The target was a cobalamin B12-binding domain protein from Bacillota.

Target sequence: MNKFYNEFMEHLEAENREDSLSFVLSKLENDEIDIITLYTEILAPSLNNMKPAENDMTFIWREHIRSSIIRTIIENCYTYVIKERDEKYKFEIDKKVAVVCPSEEYHEIGARMVTDFFTLLGYDSTFVGSNTPKEEFVQALKILNFDYIALSISNHYNLVAARKAIEKIKESHSMVKIIVGGNAFKNMEACYKELKADMYIKTFEDIKKLAQEDEV

Starting binder: HHYRRRDFRFKFDNLDELLDAIEFLAKMFLAQFKENGNEESIKKLREIYEKYKEKLEAAKGDKEKLQELFEEFMREIMKVFEESAERRR

Structure prediction before any mutation:
Amino acid sequence: MNKFYNEFMEHLEAENREDSLSFVLSKLENDEIDIITLYTEILAPSLNNMKPAENDMTFIWREHIRSSIIRTIIENCYTYVIKERDEKYKFEIDKKVAVVCPSEEYHEIGARMVTDFFTLLGYDSTFVGSNTPKEEFVQALKILNFDYIALSISNHYNLVAARKAIEKIKESHSMVKIIVGGNAFKNMEACYKELKADMYIKTFEDIKKLAQEDEV
Amino acid sequence: HHYRRRDFRFKFDNLDELLDAIEFLAKMFLAQFKENGNEESIKKLREIYEKYKEKLEAAKGDKEKLQELFEEFMREIMKVFEESAERRR
């Protein structure tokens, strides 16, 4: 547990957007935490550890409020992501990544984090959001010349949709490499090849290894 | 947990799509259970697959029943998977 977690949770459990954001930005501004630690040890656990009480009729509402606050925080971290990229990581990479999430809004938190992880490591990363690839979308991906499509798959129901998306992308005669990840692969890491994905990414270190291979 | 229930419905046009989907899902879980060496889960998975393949074929033309059966298939598979993951701890 990160030393700032409990103090952050005081603001977040109070559903105080302004204080939650100000706390995080203060820690980043003063170099007391980095983006990876913030995302993996504070923001992700604050949402993933959320559990309903027995007969908790407000849980879905409260989960949506919390994920909205966390999304606000992530979106306000962009300048710090760029700062860490330029000062700490310094990878020179000439590759573009599109991050796609075929799931609901609150599942997008992971995809937004992954987008920033690619950015940290020097990629030209675009968060596309929760879209089921359509024919027009697939053609746009080809025209925009992405090197990687990263699919963030949040649950096992989405695996069938992900297979269909991968098939459609590959049918478009794309030389793009398909990366998969997300909570659907928890305890199922071996199955990514059945999706016909080119790569499976679990952690930031997996992306870092890819960046080392892609560095000019 | 009922709070984690999704309002997700698998979209399909016909029986053949559902049969393809359960076969694909079974292959994915089978690959993981084989990697783990979990023979009990492999046996349960095969039994579930054959059971729901037969039930889906019998419900041809009844889209509401087909949807219900697919959801039942997913619940049974997830139960086996969760039990398998618990044993690996």
């Amino acid at each position: 547990m990160n030393k700032f977690y409990n103090e952050f949770m005081e603001h977040l459990e109070a559903e105080n957007r302004e204080d939650s954001l100000s706390f995080v930005l203060s820690k980043l501004e003063n170099d007391e935490i980095d983006i990876i630690t913030l995302y993996t040890e504070i923001l992700a656990p604050s949402l993933n550890n959320m559990k309903p009480a027995e007969n908790d009729m407000t849980f879905i509402w409260r989960e949506h409020i919390r994920s909205s606050i966390i999304r606000t925080i992530i979106e306000n971290c962009y300048t710090y992501v760029i700062k860490e990229r330029d000062e700490k990581y310094k990878f020179e990479i000439d590759k573009k990544v599109a991050v796609v999430c075929p799931s609901e809004e609150y599942h997008e938190i992971g995809a937004r984090m992954v987008t920033d992880f690619f950015t940290l490591l020097g990629y030209d990363s675009t968060f596309v959001g929760s879209n089921t690839p359509k024919e027009e979308f697939v053609q746009a991906l080809k025209i925009l010349n992405f090197d990687y499509i990263a699919l963030s798959i949040s649950n096992h129901y989405n695996l069938v949709a992900a297979r269909k998306a991968i098939e459609k992308i590959k049918e478009s005669h794309s030389m793009v490499k398909i990366i998969v990840g997300g909570n659907a692969f928890k305890n199922m890491e071996a199955c990514y090849k059945e999706l016909k994905a080119d790569m499976y990414i679990k952690t930031f270190e997996d992306i870092k290894k890819l960046a080392q291979e892609d560095e000019v | 947990h009922h709070y984690r229930r999704r309002d997700f419905r698998f979209k399909f046009d016909n029986l053949d799509e559902l049969l393809d989907a359960i076969e694909f899902l079974a292959k994915m879980f089978l690959a993981q259970f084989k990697e783990n060496g979990n023979e009990e889960s492999i046996k349960k998975l095969r039994e579930i697959y054959e059971k729901y393949k037969e039930k889906l074929e019998a419900a041809k033309g009844d889209k509401e029943k087909l949807q219900e059966l697919f959801e039942e298939f997913m619940r049974e598979i997830m139960k086996v998977f969760e039990e398998s993951a618990e044993r690996r701890r």

All structures and outcomes here are unverified predictions from a structural model, not measurements.

The first mutant was F10Y/L25K. The binder's F10, in a loop, and L25, in helix 1, both rested on target V160. The mutant was predicted to bind more weakly. Y10 reached target A161 and K164, and K25 hydrogen-bonded to the backbone of target H156, but binder M28 and F29 each lost a contact. Polar groups may be costly beside a greasy valine.

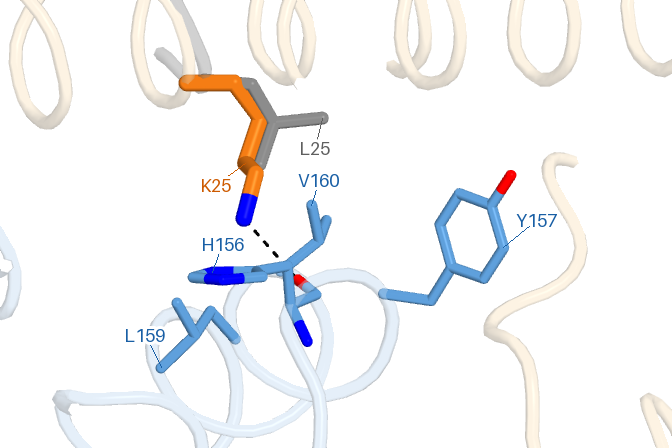
L25K near target H156 and V160, with the old side chain gray, the new one orange and target residues blue. Here and below, any dashes link polar atoms that lie close in one sampled model; some don't hold up in repeat predictions, and the text doesn't count them.

R6K/F24D changed a loop arginine with no lasting contact and a helix 1 phenylalanine that lay against target L159, V160, R163 and L195. The modelled interface deteriorated. The binder shifted, and D24 made only a salt bridge to target R163, probably poor compensation for the lost hydrophobic packing.

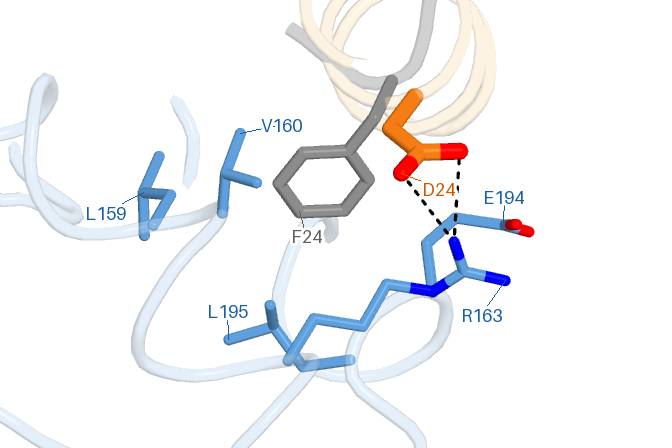
F24D beside target L159, V160, R163 and L195.

In R6S/Q32S, the same arginine changed along with helix 1's Q32, which touched target N187 and M188 and hydrogen-bonded to the backbone of E189 and A190. The pair was predicted to be harmless. S32 kept only target M188, so those hydrogen bonds appeared dispensable.

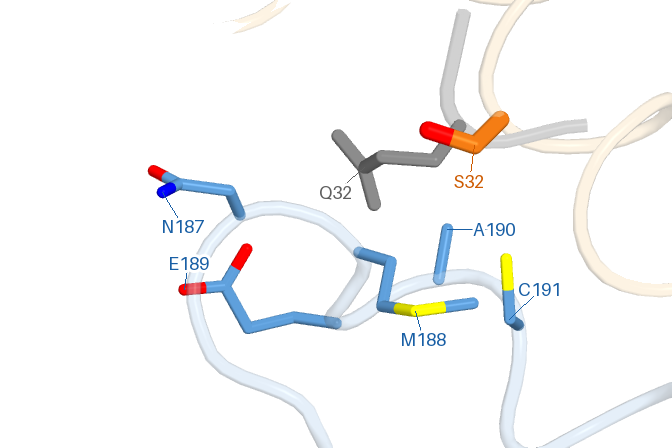
Q32S beside target N187, M188, E189 and A190.

D20W/M28N altered helix 1, where D20 grazed target R163 and M28 nestled among target L159, C191, E194 and L195. The predicted effect was negative. In a shifted pose, W20 covered target V160 and R163, which binder F24 no longer touched, and N28 reached only target M188 and C191. A short amide probably suited this largely nonpolar patch poorly, though the tryptophan could share the blame.

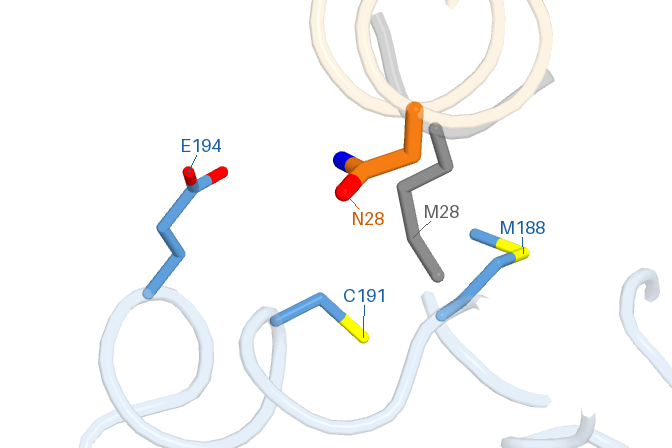
M28N near target M188, C191 and E194, with the old binder laid onto the new pose.

F24M/F70M replaced the ring on the target's L159/V160 patch and another, in helix 3, that brushed target Y157. The mutant was about level by the score. The binder shifted, M24 touched only target R163, and M70 had no stable partner. Position 24 apparently did not need to be aromatic.

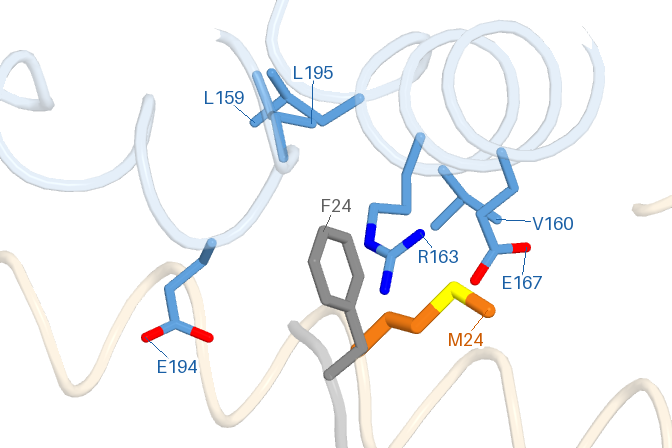
F24M beside target L159, V160, R163 and L195.

A21G/F24Y changed two helix 1 residues that both touched target V160. The modelled interface deteriorated sharply, and the binder could not be placed reliably. Glycine may have loosened the helix, and tyrosine's hydroxyl may have been hard to accommodate.

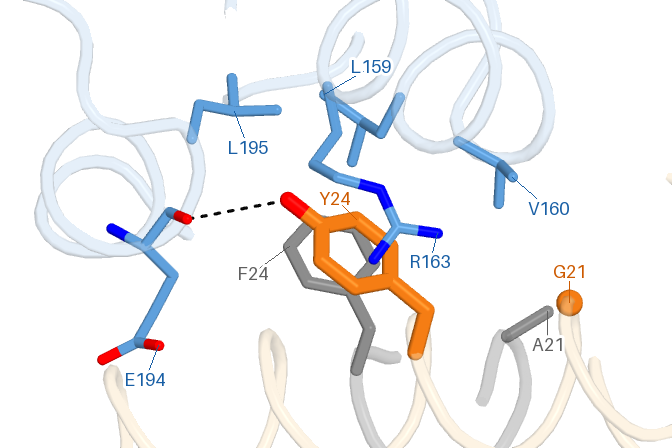
F24Y and A21G near target L159, V160 and R163.

Next came L25R/M78F, replacing the leucine on target V160 and a helix 3 methionine on target H156. It was predicted to be harmful, and its binding mode was uncertain. As with L25K, a charge may have been unwelcome beside the valine, although the rigid ring at 78 was also a suspect.

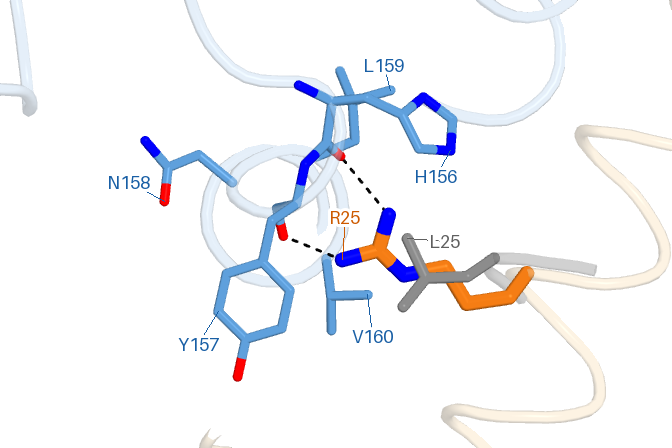
L25R near target H156, L159 and V160.

Y3F/M28L changed a loop tyrosine that skimmed target I60 and the methionine by target L159 and C191. Predicted binding was essentially unchanged. F3 met target F59, and L28 held target L159, C191 and E194, suggesting that leucine was an adequate hydrophobic stand-in.

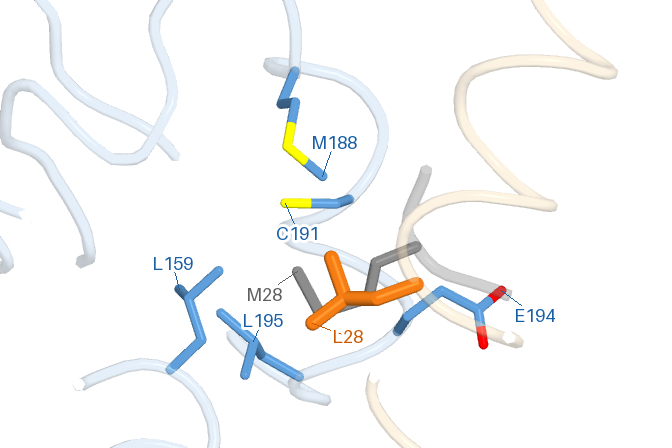
M28L among target L159, C191, E194 and L195.

R6K/F24Y paired the free loop position with the ring lying on target L159, V160, R163 and L195. This mutant was inferior by the score. Y24 hydrogen-bonded to target R163 and the backbone of E194, but left the hydrophobic residues as the binder moved. Since position 6 touched nothing consistently, trading packing for polar bonds was the likelier cause.

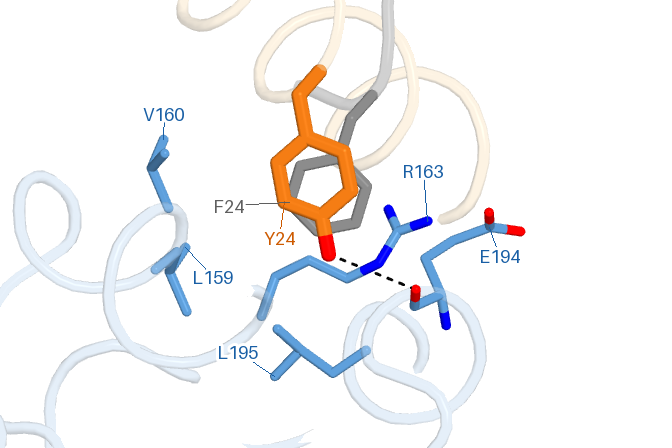
F24Y near target V160, R163 and E194.

Q32P/R88K replaced the glutamine bonded to the backbone of target E189 and A190, and a helix 3 arginine just within reach of target N187. The predicted effect was neutral. P32 touched target C191, while K88 had no regular partner. The contacts did not explain why a helix-disrupting proline was tolerated.

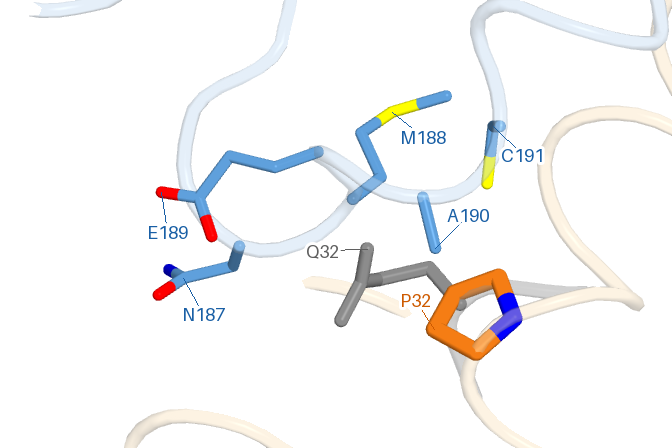
Q32P beside target N187, E189, A190 and C191.

F24I/M28L changed neighbors on one face of helix 1, which together covered target L159, V160, R163, C191, E194 and L195. The mutant was predicted to bind much more tightly and became the parent sequence. I24 sat on target V160 and R163, and L28 kept all of methionine's partners. Binder D20 gained a salt bridge to target K164, and binder K27 met target E194. Compact, branched side chains may have let the helix seat better. M28L had been neutral alongside Y3F, which pointed to I24 or the combination, but neither was tested alone.

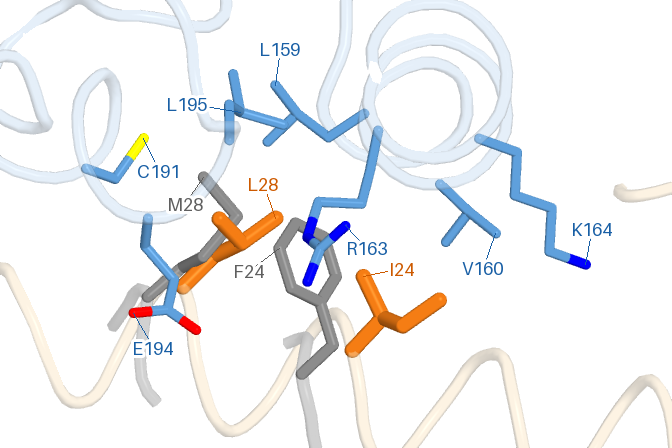
F24I and M28L against target L159, V160, R163, C191 and L195.

On this background, F8H/D20Y replaced a loop residue at the fringe of target E104 and Y157, and the aspartate paired with target K164. The modelled interface held steady. H8 grazed target Y106, and Y20 lay on target V160 and K164, perhaps making up for the salt bridge through packing.

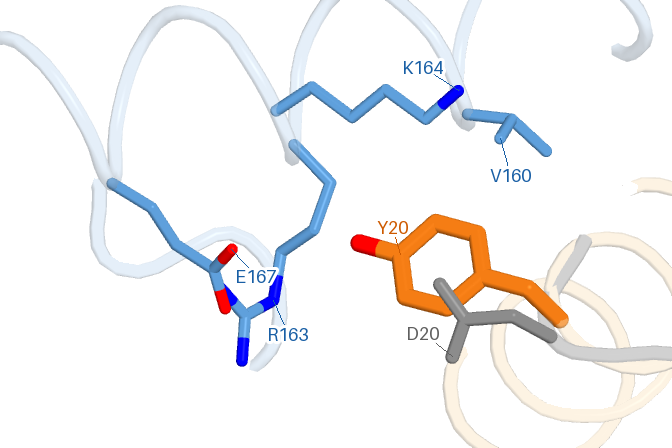
D20Y beside target V160 and K164.

M78L/F81N altered helix 3, where M78 touched target H156 and F81 touched target N187 and M188. It was predicted to be helpful, and both substitutions joined the parent sequence. L78 stayed on target H156, while N81 only skimmed target K186, N187 and M188. The contacts offered no clear reason for the gain, though a small amide might suit this partly polar loop better than a ring.

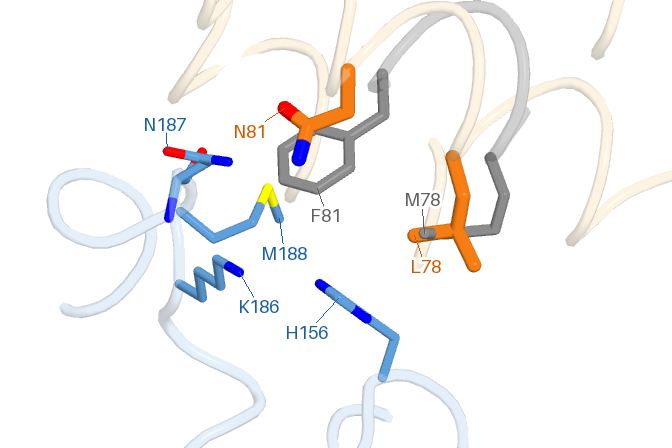
M78L and F81N near target H156, K186, N187 and M188.

A21I/E35Y enlarged two helix 1 residues, which rested on target V160 and A190, respectively. Binding was predicted to be weaker. Both kept their partners, but binder F10 lost target V160, and binder K27 approached the like-charged target R163. Isoleucine may have crowded the valine, though the tyrosine could also have contributed.

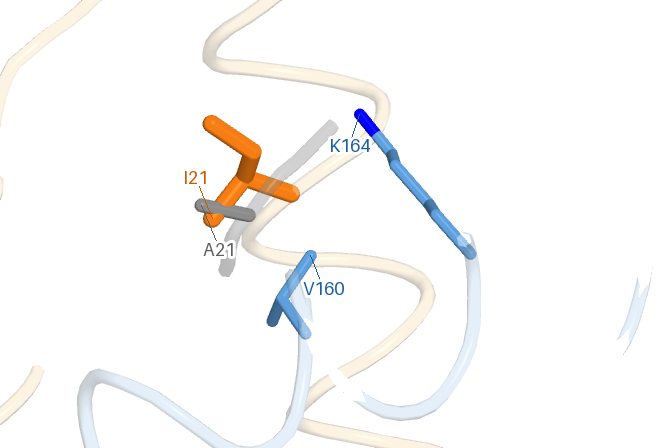
A21I beside target V160 and K164.

R4E/K27R changed a loop arginine without a regular partner and the helix 1 lysine on target E194. Predicted binding stayed about the same. E4 remained free, while in a shifted pose R27 formed a salt bridge with target E194 but neared target R163. Attraction and repulsion may have cancelled.

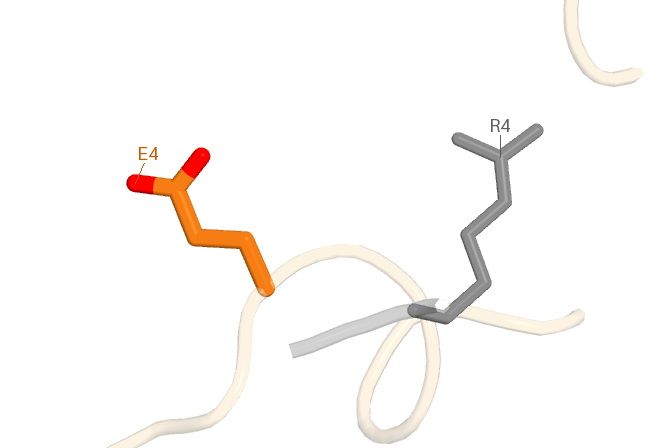
R4E, with the old binder laid onto the new pose and no target residue close enough to draw.

R9F/F12Y changed two loop residues that made no persistent contact with the target. The predicted effect was negligible. The binder shifted, with F9 touching target N155 and Y157 and Y12 touching target V160. Contacts from a presumably flexible loop may be worth little.

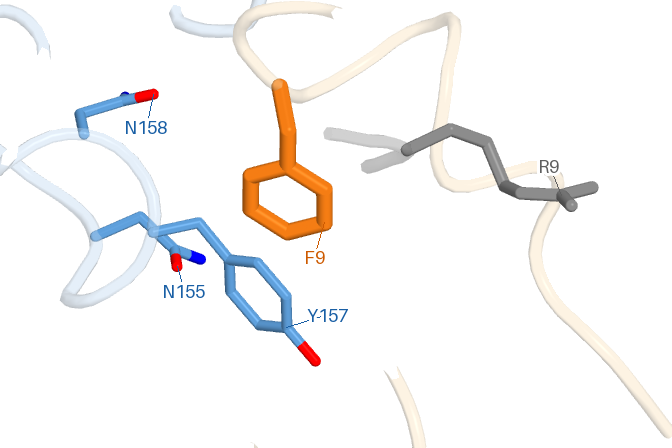
R9F near target N155 and Y157, with the old binder laid onto the new pose.

D20S/L28Y replaced the aspartate bridging to target K164 and the leucine among target L159, C191, E194 and L195. It was predicted to be very harmful, and no dependable pose emerged. Since D20Y had given up the salt bridge without evident cost, a bulky tyrosine in leucine's niche was the stronger suspect, although serine could not supply the packing that Y20 had.

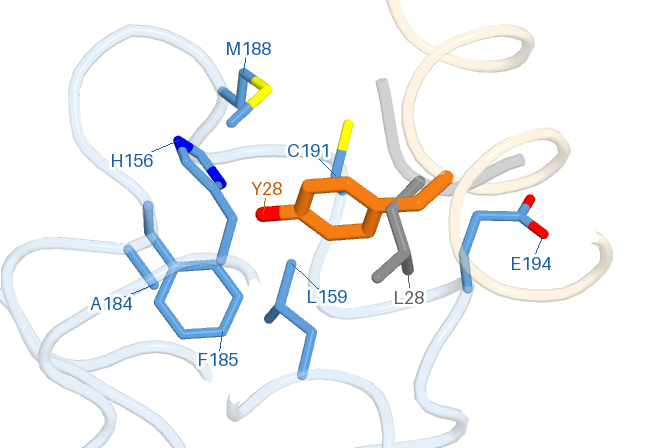
L28Y near target L159, M188, C191 and E194.

Y3E/F8A removed two loop rings, the first without a stable partner and the second lightly touching target E104, N155 and Y157. The pair was predicted to be harmless. E3 stayed free and A8 still brushed target N155 and Y157, suggesting that neither ring contributed much.

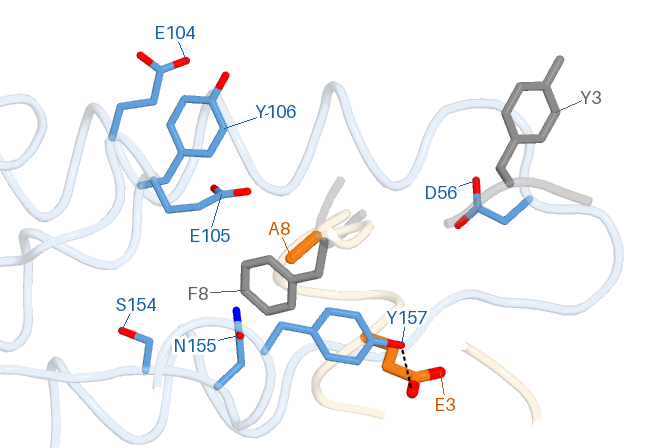
Y3E and F8A, with target E104, N155 and Y157.

The best design overall carried F24I/M28L/M78L/F81N. It was far superior to the starting binder by the score, and its interface was predicted with confidence.

Final binder: HHYRRRDFRFKFDNLDELLDAIEILAKLFLAQFKENGNEESIKKLREIYEKYKEKLEAAKGDKEKLQELFEEFMREILKVNEESAERRR

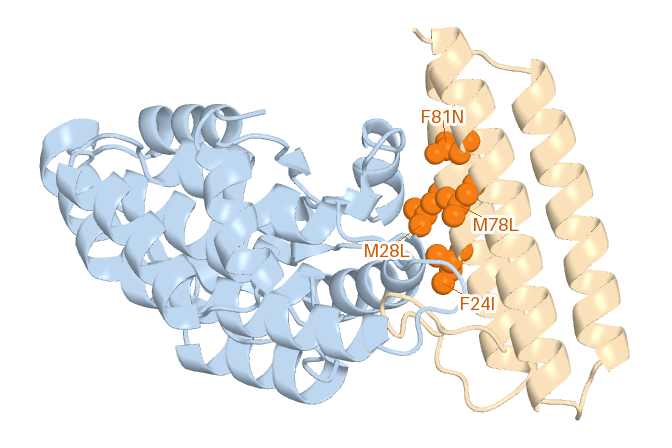
The whole final complex, with the target pale blue, the binder pale orange and side chains that differ from the start as orange spheres.

The predictions favored a binder that laid compact hydrophobic side chains along helix 1. The preferred arrangement had A21, I24 and L25 around target V160, L28 among target L159, C191, E194 and L195, and F29 on target H156 and M188. Helix 3 supported it with F70 and M74 on target Y157 and L78 on target H156, while position 81 did well as a small polar residue. At the rim, binder D20 and R88 paired with target K164 and E189, but the salt bridge at 20, the hydrogen bonds of binder Q32 and the N-terminal loop positions 3, 4, 6, 8 and 9 all appeared negotiable.

Because substitutions came in pairs, the warnings are tentative. The predictions argued against aspartate or tyrosine at binder position 24, positive charge at 25, asparagine or tyrosine at 28, and glycine or isoleucine at 21. On this surface, they favored a close nonpolar fit over extra polar bonds.